# A minibinder on an HTH crp-type domain

The starting design is a helical minibinder of 94 residues that lies against an HTH crp-type domain-containing protein from Bacillota, mainly through its third and fourth helices. Nothing here has been tested at the bench: all structures and effects on binding are computed.

Target sequence: MGIKLFLNDYYDLLKFMHDNEVVILDEKVIPLTQQEIATTLKCSKMKINSMFSILQKQDYIEKKTRGKYVLTDKAENIIETIETLQ

Starting design: NNKEYFRSEEEFEKDSKEIMKKYKKLPEKVKKLVLMMAEKMLKESLKEVLEKYLNLITDKEDAEIASDVLFYLNDVLDNYPESFVKKFLELLKQ

The two are predicted to dock like this:
């Protein structure tokens, strides 16, 4: 199981968001600010914000409304695949 | 300091106007609940507030709007100075 050698900060962010999903009104949502994520992952909020922009552009997260992001099926599938290989 | 990574005032005005269109359609009883929950977010996390209080809103469409308002407030808390947070809370009182 060598896949972790190639995982990066983007995977760590997606995994963290996935682990903090809650079901609200039958929807998986991530009720965290970028500052809360930055504090927990021990990096700057500026870095988290730029990573969100890239993840959104690459279709790993979707902005539902201002301040509300969800993981796409693409992100969920990547996380599931990687977890299976570990 | 807590005032990093601000969005523009123009974005605040646009986004607040859009969310307030939804909020204004809520029954007055529901608006009072949303305001209470919004004020709780000054001390509690969005997760805590949603898990503890959102179920007080029994109509699902109303609860969805309430959730959207609280997510937006979380974005305001994250991206704007405290004066903008207070400004948004005042909008909810109207």
């Amino acid at each position: 199981m060598g896949i972790k050698l190639f995982l990066n900060d983007y995977y760590d962010l997606l995994k963290f968001m996935h682990d903090n999903e809650v079901v609200i009104l039958d929807e998986k949502v991530i009720p965290l600010t970028q500052q809360e994520i930055a504090t927990t992952l021990k990096c700057s909020k500026m870095k988290i914000n730029s990573m969100f922009s890239i993840l959104q552009k690459q279709d790993y997260i979707e902005k539902k409304t201002r301040g509300k992001y969800v993981l796409t099926d693409k992100a969920e599938n990547i996380i599931e695949t990687i977890e299976t290989l570990q | 300091n807590n005032k990093e990574y601000f969005r523009s005032e123009e974005e605040f005005e646009k986004d607040s106007k859009e969310i307030m269109k939804k909020y204004k359609k809520l029954p007055e009883k529901v608006k009072k609940l949303v305001l209470m929950m919004a004020e709780k977010m000054l001390k509690e996390s969005l997760k805590e507030v949603l898990e503890k209080y959102l179920n007080l809103i029994t109509d699902k469409e109303d609860a969805e709007i309430a959730s959207d308002v609280l997510f937006y407030l979380n974005d305001v808390l994250d991206n704007y100075p405290e004066s903008f947070v207070k400004k948004f809370l005042e909008l909810l009182k109207q």

On the nonpolar side of the interface, binder L46, K47, L50 and L54 in helix 3 cover target V22, I24, L25 and P31. From helix 4, binder F71 rests on target V29, P31, G67 and K68. On the polar side, binder D15, Y72 and D75 gather around target R66, while binder D78 meets target T33, Q34, Q35 and K45.

Each step is compared with the working design, meaning the best one so far. Residues belong to the binder unless marked as the target's.

## Helix 4 beside target Q34 and K45

Step 1 makes Y5R and D78F, and the prediction marks the pair as affinity-reducing. D78 hydrogen-bonds to the backbone of target Q34 and Q35 and forms a salt bridge with target K45. Phenylalanine can do neither and simply lies against target T33, Q35 and E36. Meanwhile R5, in the N-terminal loop, loses the tyrosine's hold on target K45 and M46. Either loss could matter, and a new hydrogen bond from S67 to target K68 apparently does not compensate.

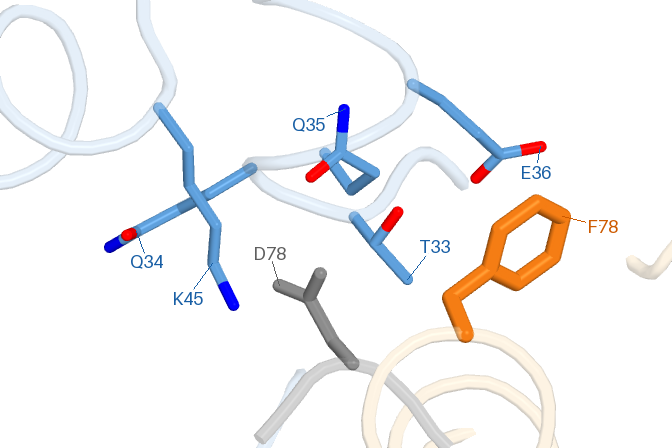
D78F beside target T33, Q34, Q35, E36 and K45, with the old side chain gray, the new one orange and the target's residues blue. Throughout, dashed lines are the polar contacts of just the one model drawn; the text counts only contacts that most of the models share.

Step 2 combines K47W and D78Q, and the predicted affinity comes out far behind the working design's. The variant has no reliable placement, so only the old contacts offer clues. Glutamine removes the charge that pairs with target K45, and tryptophan may be too bulky where K47 lies over target V22 and P31.

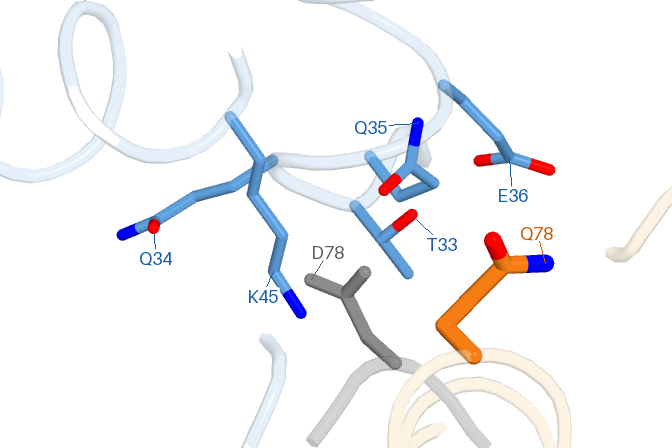
D78Q with target T33, Q34, Q35, E36 and K45.

## Around target T65, R66 and K68

Under L42M and Y72F, in step 3, the interface is expected to be about as strong as before. Position 42 in helix 2 makes no lasting target contact, and F72 leans on target R66 as the tyrosine does. E4 and F6 pick up contacts with target M46 and K45, respectively, but the starting design stays in place.

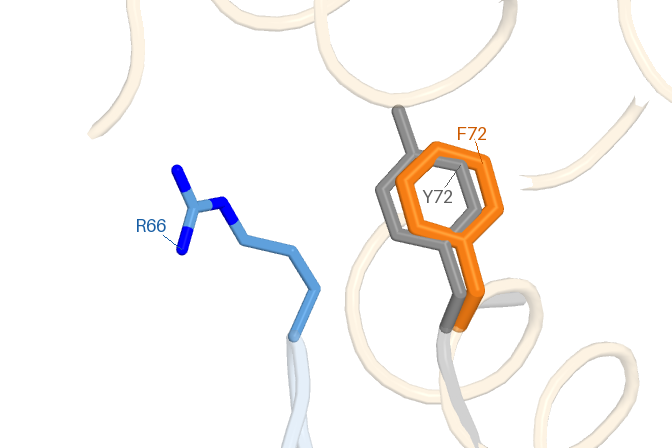
Y72F next to target R66.

Step 4 introduces A38L and D68E, and in the modelled complex this variant binds far more favorably than the working design. The longer E68 exchanges a salt bridge with target K68 for packing against target T65. Target R66 gains a salt bridge from E18 and no longer has the like-charged R7 beside it. D78 adds packing against target K45, while K60 loses its salt bridge to target D26.

Position 38 in helix 2 stays off the target, so leucine may act through the binder's own packing. Better charge pairing around target R66 is a plausible contributor, but neither substitution can be credited alone. Both enter the working design.

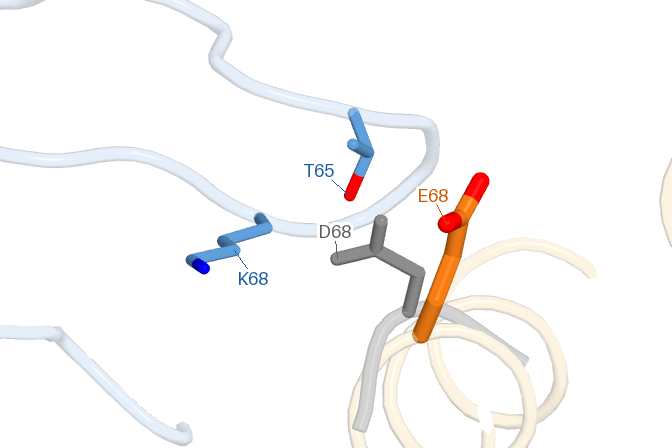
D68E with target T65 and K68.

With K14E and Y72F, in step 5, the interaction is predicted to be severely undermined. K14 in helix 1 has no stable target contact, Y72 rests on target R66, and the variant cannot be placed with confidence. The contacts leave this loss unexplained.

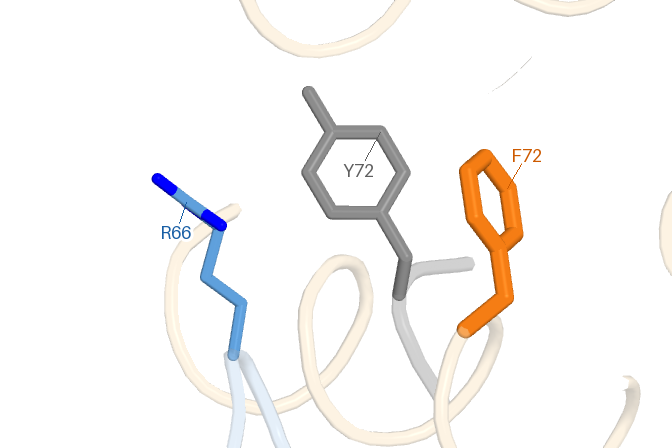
Y72F near target R66, with the variant laid onto the earlier design's pose.

Step 6 pairs E68D with Y72F and is computed to be strongly affinity-reducing. D68 recovers the salt bridge to target K68 and still touches target T65, while F72 stays on target R66. However, that arginine loses E18 as a partner and again has R7 nearby, which may outweigh the recovered bridge.

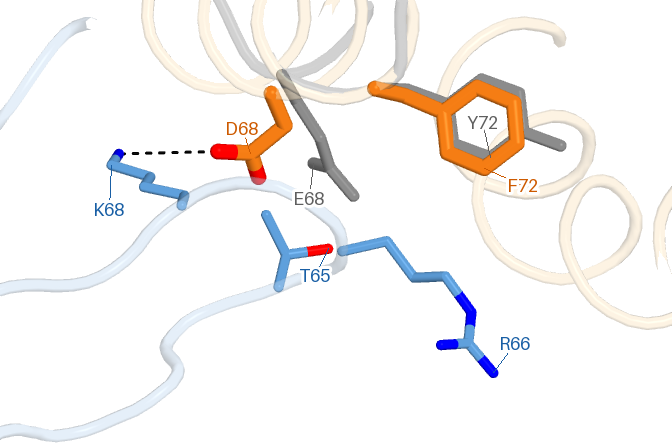
E68D and Y72F with target T65, R66 and K68.

Step 7 makes S45R and Y72Q, and the expected affinity falls far behind that of the working design. R45, in a loop, forms a salt bridge with target E36. Q72 hydrogen-bonds to target T65, but the ring against target R66 is gone, as is the packing of E68 on target T65 and F71 on target G67. The new polar contacts seem a poor exchange for that packing.

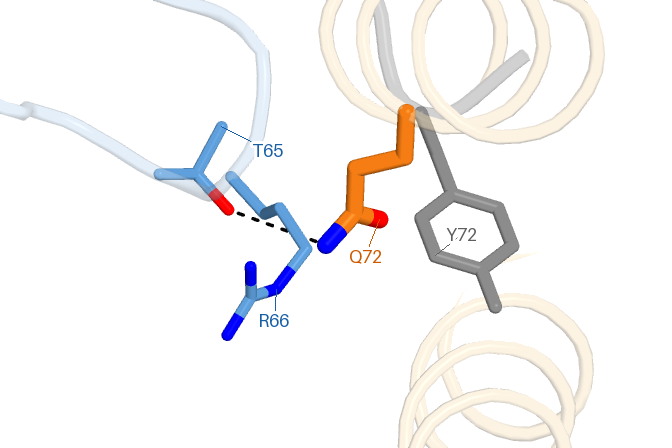
Y72Q with target T65 and R66.

Under E4K and Y72F, in step 8, the modelled interface becomes much weaker. Loop position 4 holds no target residue before or after, and F72 keeps its contact with target R66. Nothing in these contacts accounts for the drop.

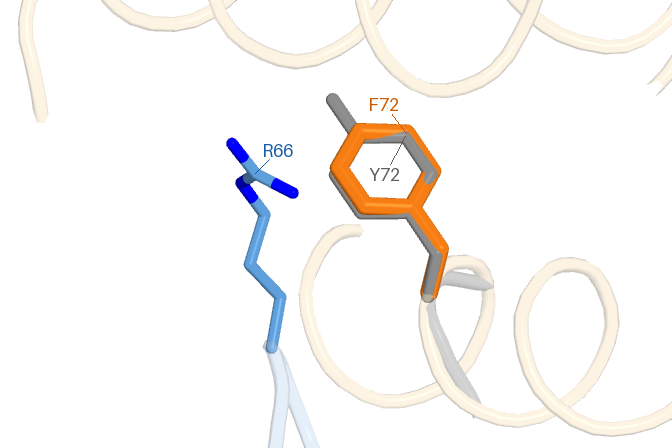
Y72F beside target R66.

Step 9 joins Y72F to F84L, and the computed complex shows far less favorable binding. Position 84 in helix 5 does not engage the target, and F72 still meets target R66. As in step 6, that arginine loses E18 and gains R7 as a neighbour, a possible cost even though E51 now packs against target V22.

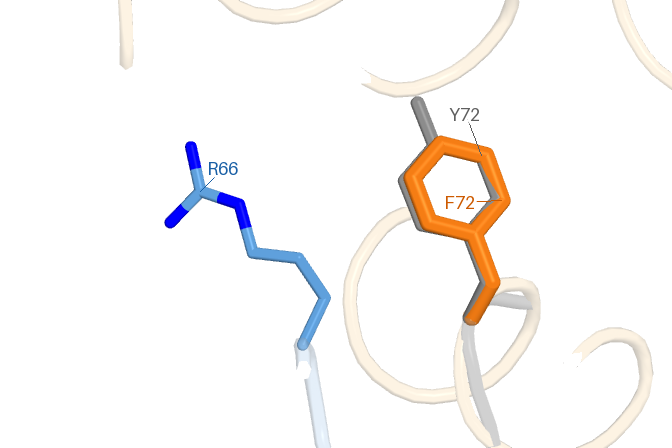
Y72F and target R66.

Owing to K43G and Y72F, in step 10, the predicted interaction is greatly weakened. The contacts are unchanged, with position 43 off the target and the ring at 72 on target R66. Glycine could destabilize helix 2, but its effect cannot be separated from that of the missing hydroxyl.

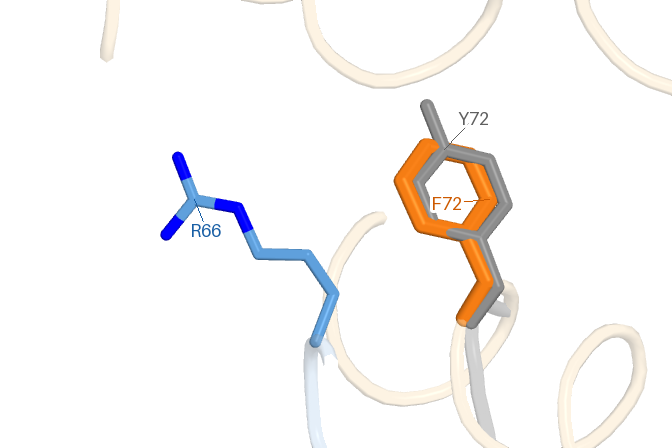
Y72F shown with target R66.

For Y72F with L91I, in step 11, the prediction reads as sharply affinity-reducing. L91 in helix 5 has no persistent target contact, and no dependable pose emerges to show whether F72 still meets target R66. The recurring losses cast suspicion on Y72F in this working design, although it always has a companion and its pairing in step 3 is neutral on the starting design.

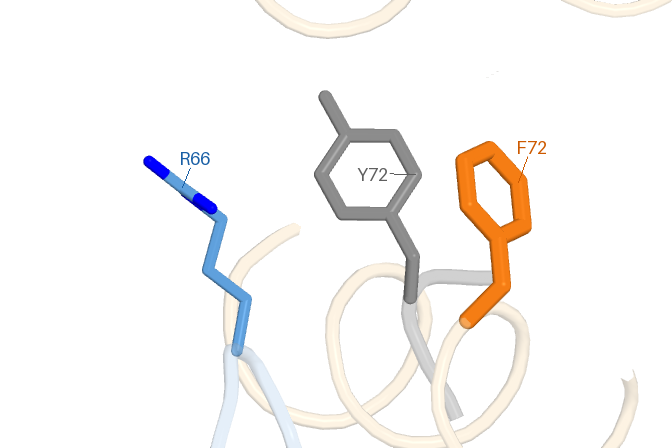
Y72F and target R66, with the variant overlaid on the earlier design's pose.

Step 12 brings K60R and D75W, both in helix 4, and the computed affinity trails the working design's by a wide margin. Where K60 only grazes target D26, R60 forms a salt bridge with it, and also packs against target L25 and hydrogen-bonds to its backbone. W75 still touches target R66 and G67, but E68 leaves target T65. Replacing a small acid beside an arginine with a bulky neutral ring may cost more than R60 supplies.

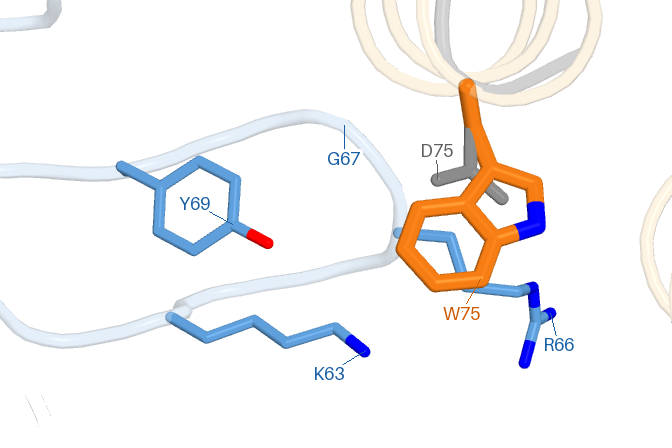
D75W among target K63, R66, G67 and Y69.

Under K3N and Y72F, in step 13, the interface is expected to weaken greatly. Loop residue K3 has no regular target partner to lose, and the variant's placement is too uncertain to judge F72 against target R66. The contacts again give no explanation.

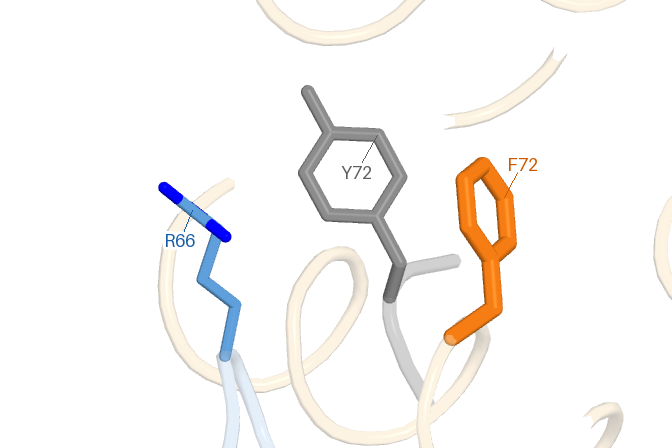
Y72F by target R66, with the variant superimposed on the earlier design's pose.

## Helices 2 and 3, and target V22 and I24

Step 14 makes M36K and F84L, and in the modelled complex the variant binds less favorably than the working design. Neither position, in helices 2 and 5, holds the target before or after. Any cause is probably indirect, perhaps altered packing among the binder's helices.

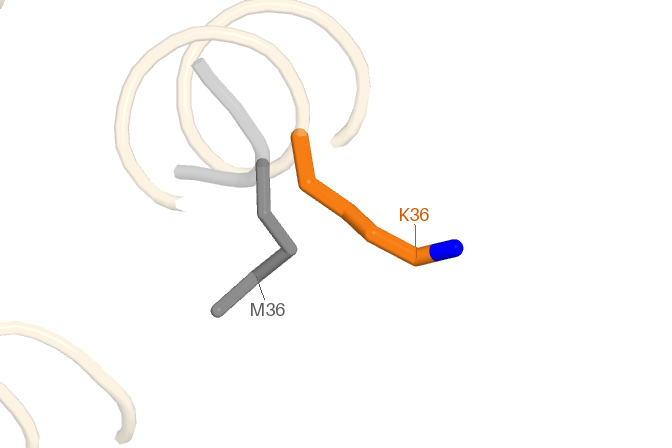
M36K, with no target residue near enough to be drawn.

With K3A and L50P, in step 15, the interaction is predicted to be badly undermined. K3 is off the interface, whereas L50 covers target I24, and the variant finds no trustworthy pose. Proline lacks both leucine's reach and the backbone NH that a helix uses, so disruption of helix 3 is a reasonable inference.

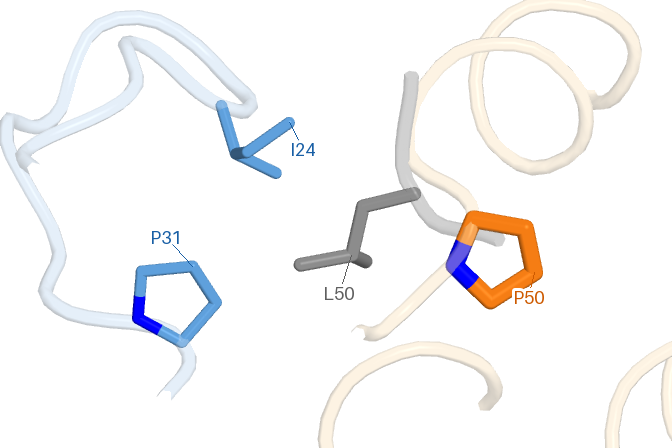
L50P with target I24 and P31, the variant laid onto the earlier design's pose.

Step 16 combines L38A and E51K, which the prediction classes as affinity-reducing. Position 38 still does not meet the target, and K51 gives up the glutamate's faint contact with target V22. D78 stops packing against target K45 and K60 regains target D26, reversing changes seen in step 4. This fits an indirect role for L38, though the charge reversal at 51 could also be responsible.

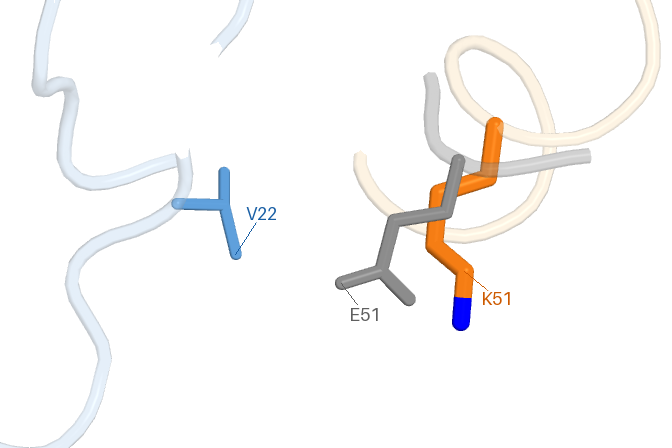
E51K beside target V22.

## The target helix at Q34 to E36

Step 17 introduces S45D and D78Y, and the predicted affinity comes out far below the working design's. D45 puts a negative charge near target E36. Y78 reaches target I48 and F52 and has a backbone hydrogen bond to target Q34, but loses the aspartate's bonds to the target backbone and its salt bridge with target K45. E68 also leaves target T65. Repulsion and the missing carboxylate probably outweigh new hydrogen bonds elsewhere to the backbone of target P31 and G67.

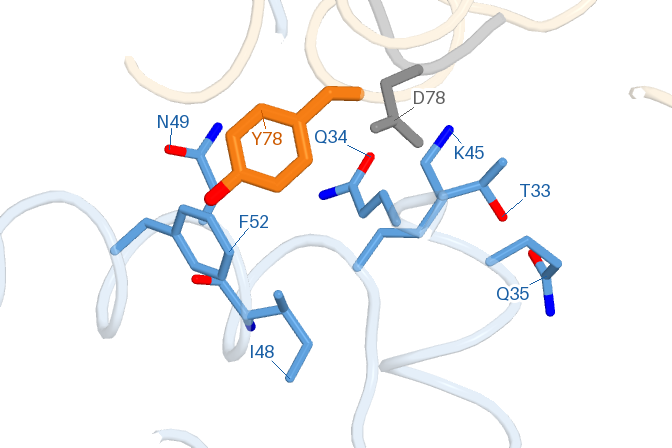
D78Y with target T33, Q34, Q35, K45, I48, N49 and F52.

## The N-terminal loop and the patch at target L25

Under Y5D and L54F, in step 18, the interface is predicted to become stronger. D5 gives up the tyrosine's contact with target M46, while F54 spans target I24 and L25, where leucine reaches only the latter. K47 adds a hydrogen bond and packing with target N20, and E51 settles against target V22. Broader coverage by helix 3 is a likely reason, though the substitutions are not tested separately. Both are carried forward.

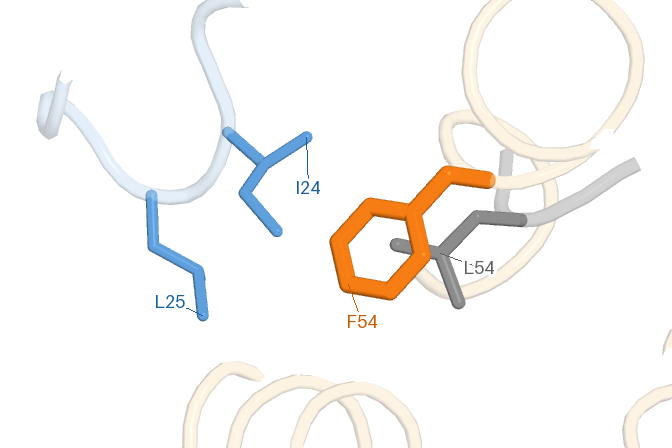
L54F with target I24 and L25.

## What this target wants from a binder

The best design overall carries Y5D, A38L, L54F and D68E. Its interface is modelled with confidence, and it is predicted to bind far better than the start.

Final design: NNKEDFRSEEEFEKDSKEIMKKYKKLPEKVKKLVLMMLEKMLKESLKEVLEKYFNLITDKEDAEIASEVLFYLNDVLDNYPESFVKKFLELLKQ

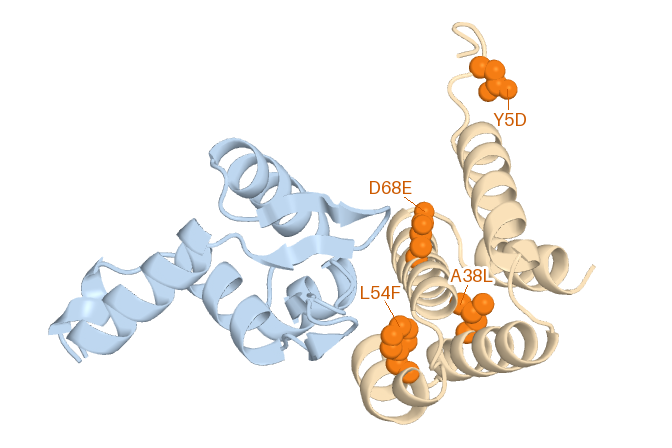
The whole final complex, with the target pale blue, the binder pale orange and the side chains that differ from the start as orange spheres.

The predictions favor broad nonpolar coverage of target V22, I24, L25, V29 and P31, supplied chiefly by L46, F54, A63, F71 and the long side chain of K47. Around target R66 they favor acids at 15, 18 and 75 with tyrosine at 72. Glutamate at 68, against target T65, is favored together with leucine at 38. At 78 they favor aspartate, whose short, charged side chain suits both the backbone of target Q34 and Q35 and the charge of target K45.

Because the substitutions come in pairs, the cautions are inferences. The predictions argue against replacing D78 or Y72, adding bulk at 75, putting proline or glycine in the helices, and placing like charges near target E36 or R66. They also show that an added salt bridge need not improve a design, and that positions away from the target deserve care too.